Researcher: A phenylalanine, one of a close pair in a loop, marks this site on a flavodoxin domain-containing protein from an Oscillospiraceae bacterium.

The target is: MKIKMRVLTATNKGKLLSIADMIAAEKSNYKADIIPPAYPCETERLVVIIATAAAKYSTATEIFCKNMNKSQAQNVAFIIDGDKEKAQQLIDWVKSAGANVCENVLYINGGLPFKFMKKVSDAEKAQVNEWLESVLKAMA

The starting 69-residue minibinder is: MNLYEFIEEVLGFVDDFEQLEMLYDNVDEVAREFLRRAGYSEEALEDEELLERVKAYIRRRLRERMAAQ

Modeller: No binder here has been made or assayed; structures and outcomes are all computed. The binder meets target Phe114 and Phe116 with its second helix. Each round mutates the current lead, the best design so far.

Researcher: With E29R+E33F+R37H, does the binder hold the target any differently?

Modeller: Yes, it is predicted to lose hold. Binder Glu29, Glu33 and Arg37, all in helix 2, start against target Phe116, Phe114 and Pro113, respectively. The variant has no reliable placement, and no single mutation can be blamed.

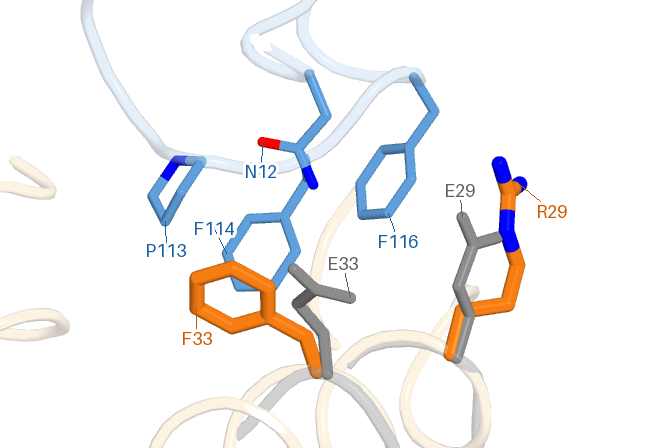
E33F and E29R overlaid on the lead near target Pro113, Phe114 and Phe116, with old side chains gray, new ones orange and target residues blue. Dashes in these pictures mark polar contacts in a single prediction; some don't hold up in repeat predictions, and the text doesn't count them.

Researcher: Is M22Y+V30F harmful or helpful?

Modeller: Harmful, by prediction. In helix 2, binder Met22 lies against target Phe116 and Met117, and binder Val30 against both phenylalanines. Bulky rings may crowd these contacts, though their placement is uncertain.

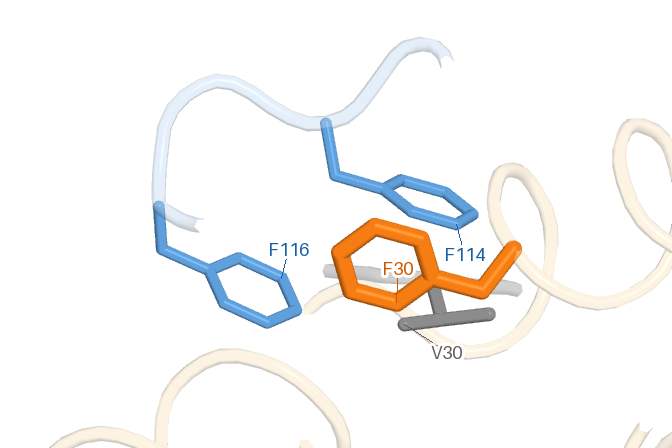
V30F beside target Phe114 and Phe116.

Researcher: True or false: N26F+E29F would cost some binding.

Modeller: True, predicted binding drops. Binder Asn26 and Glu29 both touch target Phe116. Surrounding that ring with more aromatics sounds attractive, but no convincing bound arrangement emerges.

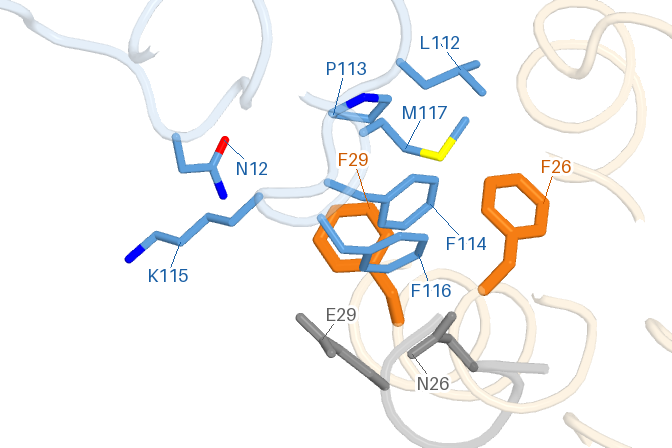
N26F and E29F overlaid on the lead near target Phe114, Phe116 and Met117.

Researcher: How does M22K+R37E fare against the current lead?

Modeller: It is predicted to fare worse. Lysine puts a charge where methionine meets nonpolar target Phe116 and Met117, while glutamate reverses the charge beside target Pro113. Either could hurt; the new contacts are unresolved.

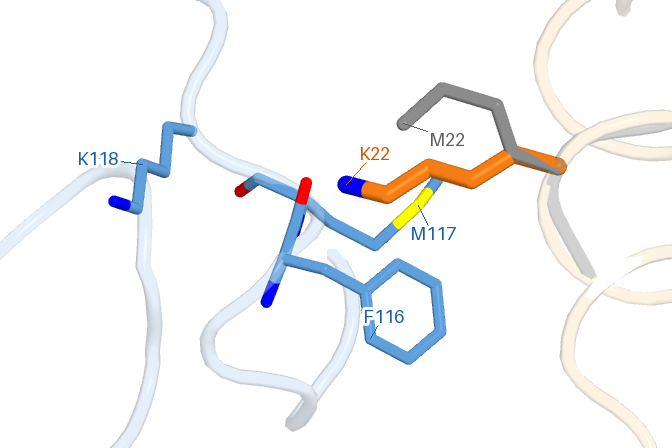
M22K overlaid on the lead near target Phe116, Met117 and Lys118.

Researcher: True or false: Q19R would favor binding.

Modeller: False; it is expected to disfavor it. Binder Gln19, in helix 2, rests against target Met117. A longer, charged side chain may suit that greasy neighbor poorly, but the variant cannot be placed reliably.

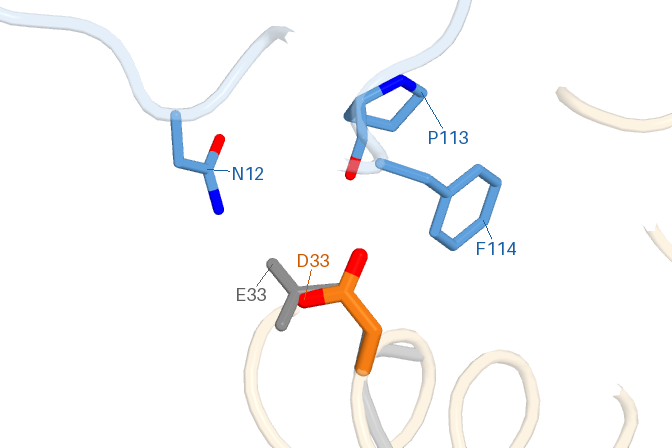
E33D overlaid on the lead near target Asn12, Pro113 and Phe114.

Researcher: Before going further with position 19, does E33D, which precedes Q19R, change the binder's hold?

Modeller: Yes, predicted hold weakens. Aspartate keeps the charge of binder Glu33 but shortens its reach, perhaps reducing contact with target Phe114; the geometry is uncertain. Neither E33D nor the subsequent Q19R is kept, so the starting design remains the lead.

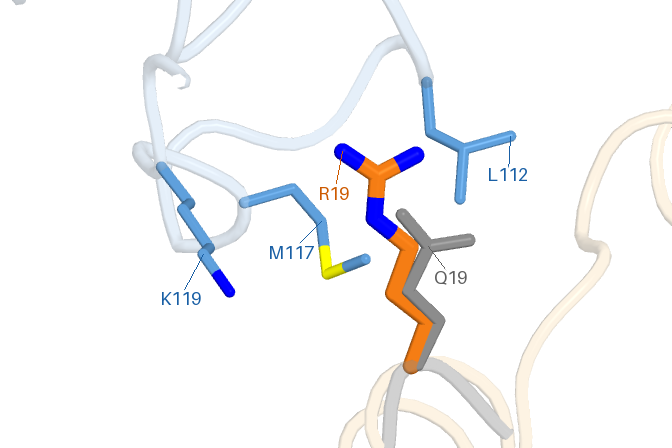
Q19R overlaid on the lead near target Leu112, Met117 and Lys119.

Researcher: Is F13R+N26H harmful or helpful?

Modeller: Helpful, by prediction, and both carry forward. Binder Phe13, in helix 1, has no steady target contact, whereas arginine hydrogen-bonds to the backbone of target Gly111, despite the like charge of target Lys13 nearby. Binder His26 touches target Phe116, as asparagine does. The new bond plausibly contributes, but neither mutation is isolated.

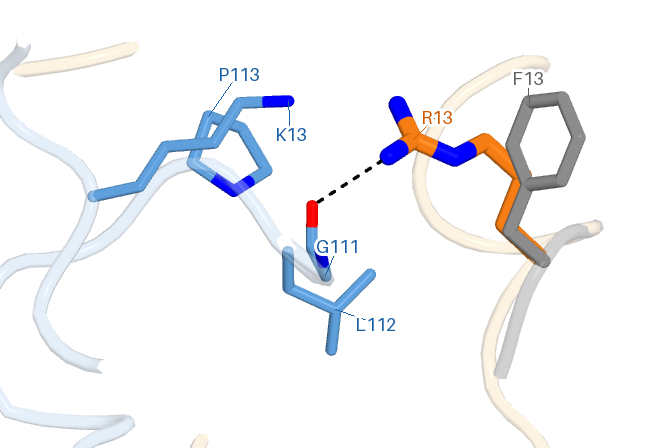
F13R beside target Lys13, Gly111 and Leu112.

Researcher: True or false: L23S+E29V would cost some binding.

Modeller: True, modelled binding falls. Binder Leu23, in helix 2, nestles among target Phe114, Phe116 and Met117, and small, polar serine probably cannot fill that space. Binder Glu29, beside target Phe116, changes too, and the resulting fit is unclear.

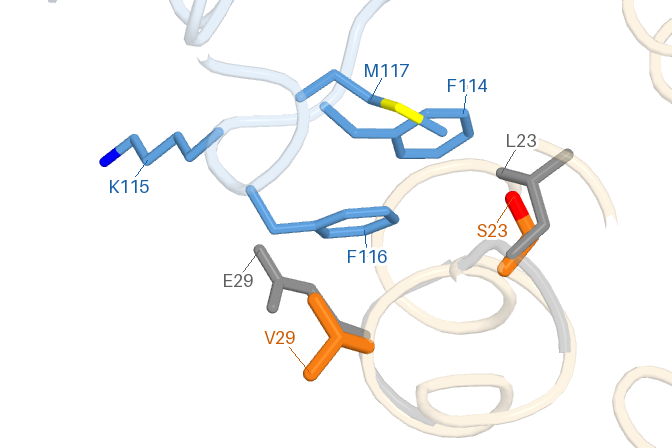
L23S and E29V overlaid on the lead near target Phe114, Phe116 and Met117.

Researcher: How does R13K+M22N+R37Q fare?

Modeller: Far worse in the predictions, with no dependable structure. In the lead, binder Arg13 bonds to target Gly111, binder Met22 covers target Phe116 and Met117, and binder Arg37 touches target Pro113 and hydrogen-bonds to target Asn12. Shorter replacements could weaken any of these.

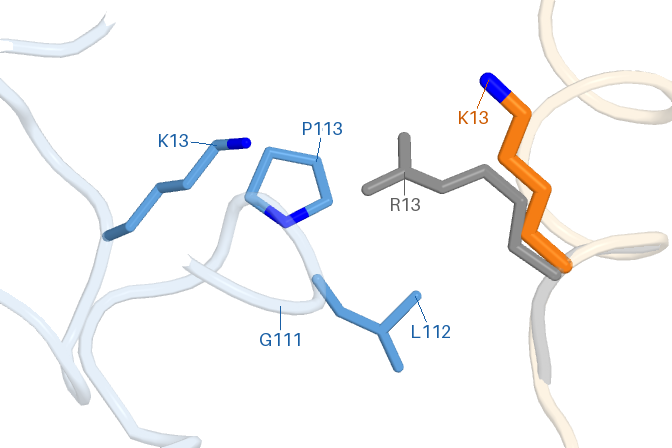
R13K overlaid on the lead near target Lys13 and Gly111.

Researcher: True or false: Q19L+R37L would favor binding.

Modeller: False; predicted binding weakens. Leucines look compatible with target Met117 and Pro113, but leucine cannot reproduce binder Arg37's side-chain hydrogen bonding near target Asn12. Without a trustworthy pose, that explanation stays tentative.

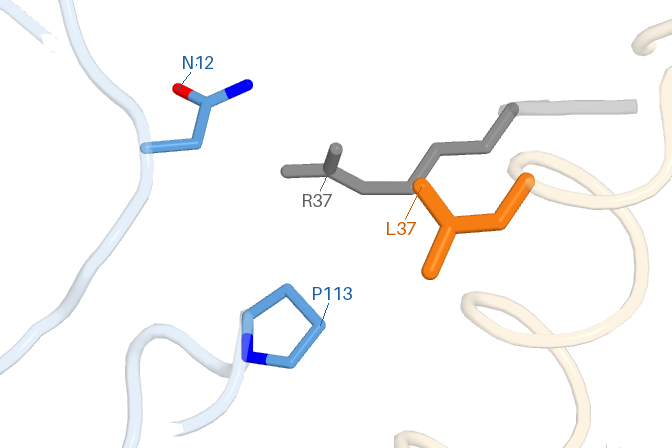
R37L beside target Asn12 and Pro113.

Researcher: With R13I+Q19R, does the binder hold on differently?

Modeller: Yes, its predicted hold is far weaker. Isoleucine's side chain cannot donate a hydrogen bond to target Gly111, and Q19R, beside target Met117, is already unfavorable alone. Both may contribute, though the new contacts are unknown.

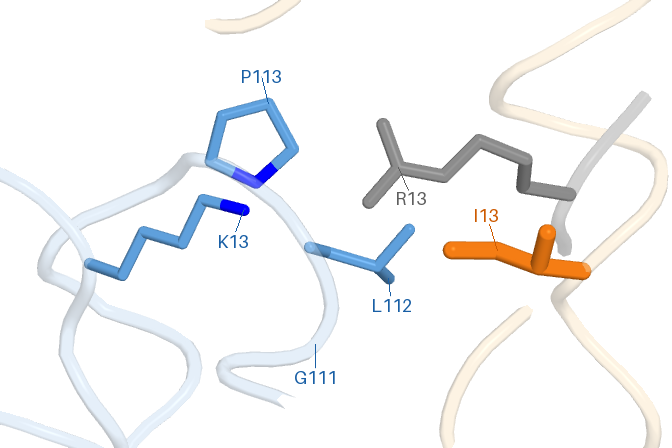
R13I beside target Lys13, Gly111 and Leu112.

Researcher: Is E33V harmful or helpful?

Modeller: Helpful, as computed, and it joins the lead. Binder Glu33 hydrogen-bonds to target Asn12 and touches target Phe114; valine gives up the bond but keeps the ring contact. A compact, uncharged side chain apparently suits that ring better than either acid.

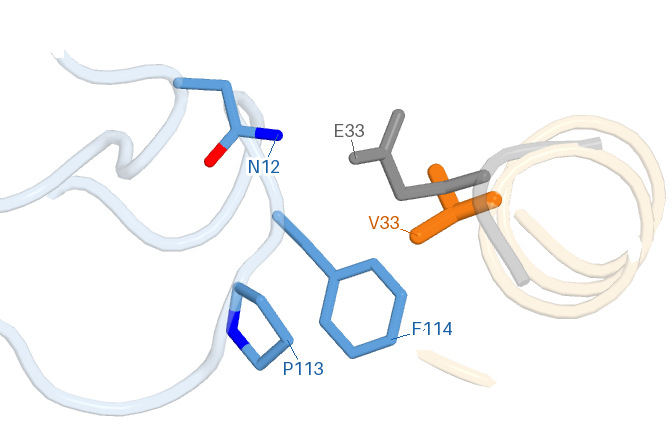
E33V beside target Asn12, Pro113 and Phe114.

Researcher: True or false: V14T+M22V+E29F would cost some binding.

Modeller: True, and the predicted loss is large. Binder Val14, in a loop against target Leu112, gains a hydroxyl. Binder Met22 shortens and Glu29 turns aromatic, both beside target Phe116. The variant settles nowhere convincingly, so the causes remain tangled.

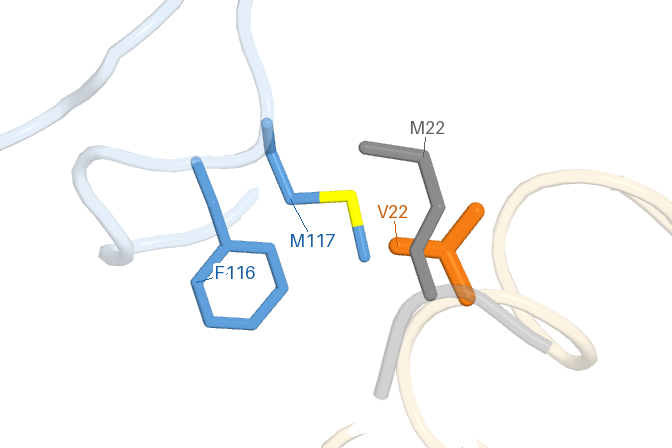
M22V beside target Phe116 and Met117.

Researcher: How does L23T+E29K fare against the current lead?

Modeller: Far worse, by prediction. Binder Leu23 again becomes smaller and more polar, possibly loosening its fit among target Phe114, Phe116 and Met117. The charge reversal at binder position 29 may also matter; no clear pose emerges.

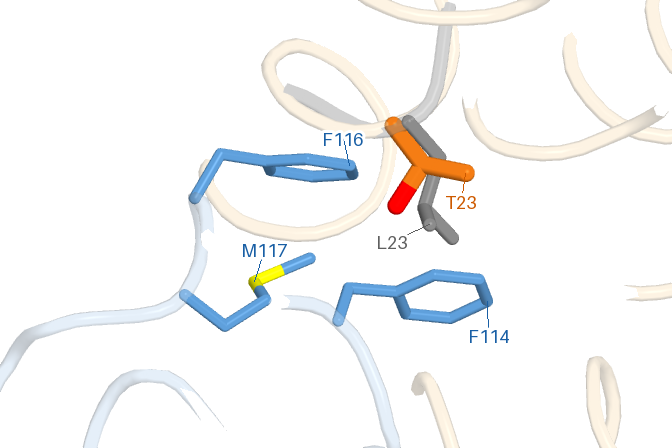
L23T overlaid on the lead near target Phe114, Phe116 and Met117.

Researcher: True or false: V33L would favor binding.

Modeller: False; it is predicted to disfavor it strongly. Leucine keeps the contact with target Phe114 and adds target Pro113. However, binder Val10 loses target Phe114, and binder Arg13 loses both its bond to target Gly111 and its contact with target Leu112. The extra bulk seems to shift helix 1 off the site.

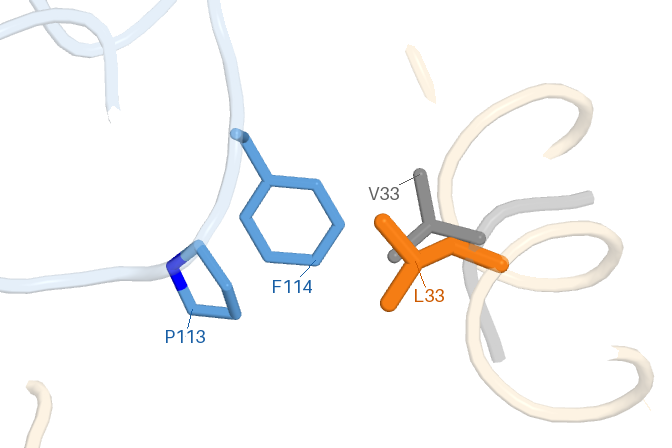
V33L beside target Pro113 and Phe114.

Researcher: Does M22Q+E29Y change the binder's hold?

Modeller: Yes, predicted hold drops sharply. Glutamine is about as long as methionine but polar, perhaps a poor match for target Phe116 and Met117, while tyrosine adds bulk beside that same phenylalanine. Their actual placement is unresolved.

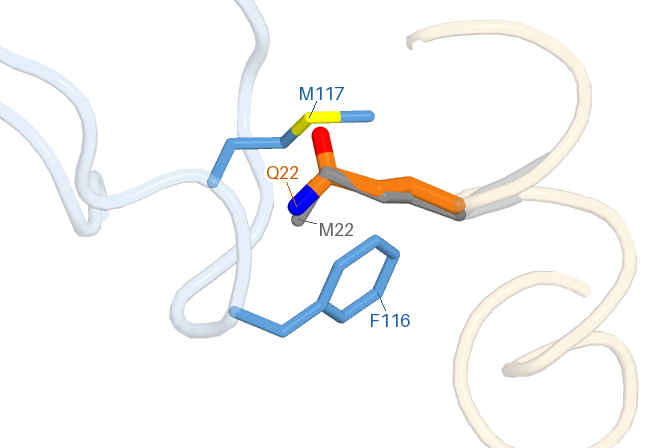
M22Q overlaid on the lead near target Phe116 and Met117.

Researcher: Is I7L+D15E+Y40F harmful or helpful?

Modeller: Helpful, by prediction, and all are kept. Binder position 7 is in helix 1, and positions 15 and 40 are in loops. None steadily touches the target before or after, so contacts do not explain the gain.

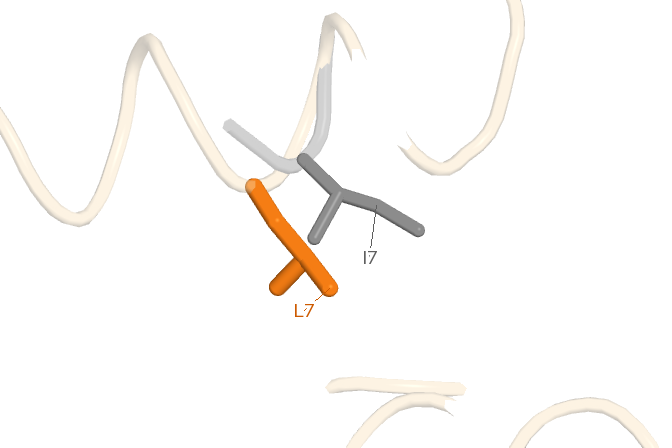
I7L, with no target residue close enough to be drawn.

Researcher: Which design is best overall?

Modeller: The one carrying I7L+F13R+D15E+N26H+E33V+Y40F. It is predicted to bind far better than the start, with a confidently modelled interface.

Its sequence is: MNLYEFLEEVLGRVEDFEQLEMLYDHVDEVARVFLRRAGFSEEALEDEELLERVKAYIRRRLRERMAAQ

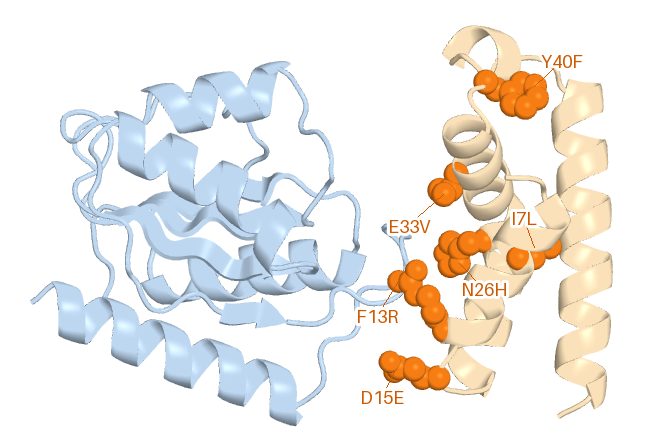
The final complex, with the target pale blue, the binder pale orange and side chains that differ from the start as orange spheres.

Researcher: What does this target want from a binder?

Modeller: The predictions favor a closely fitted, mostly nonpolar surface around its loop. Binder Phe6, Val10, Leu23, Val30 and Val33 surround target Phe114. Binder Met22 and Leu23 cover target Phe116 and Met117, with binder His26, Glu29 and Val30 also meeting that phenylalanine.

At the edges, they favor binder Arg13 reaching the backbone of target Gly111, binder Gln19 against target Leu112 and Met117, and binder Arg37 against target Pro113.

Single mutations give the clearest advice: prefer valine at binder position 33 to an acid or the larger leucine, and avoid arginine at 19. Combined mutations argue more tentatively against replacing binder Met22, Arg13 or Arg37, putting small polar residues at 23, or adding large aromatics along the contact face of helix 2.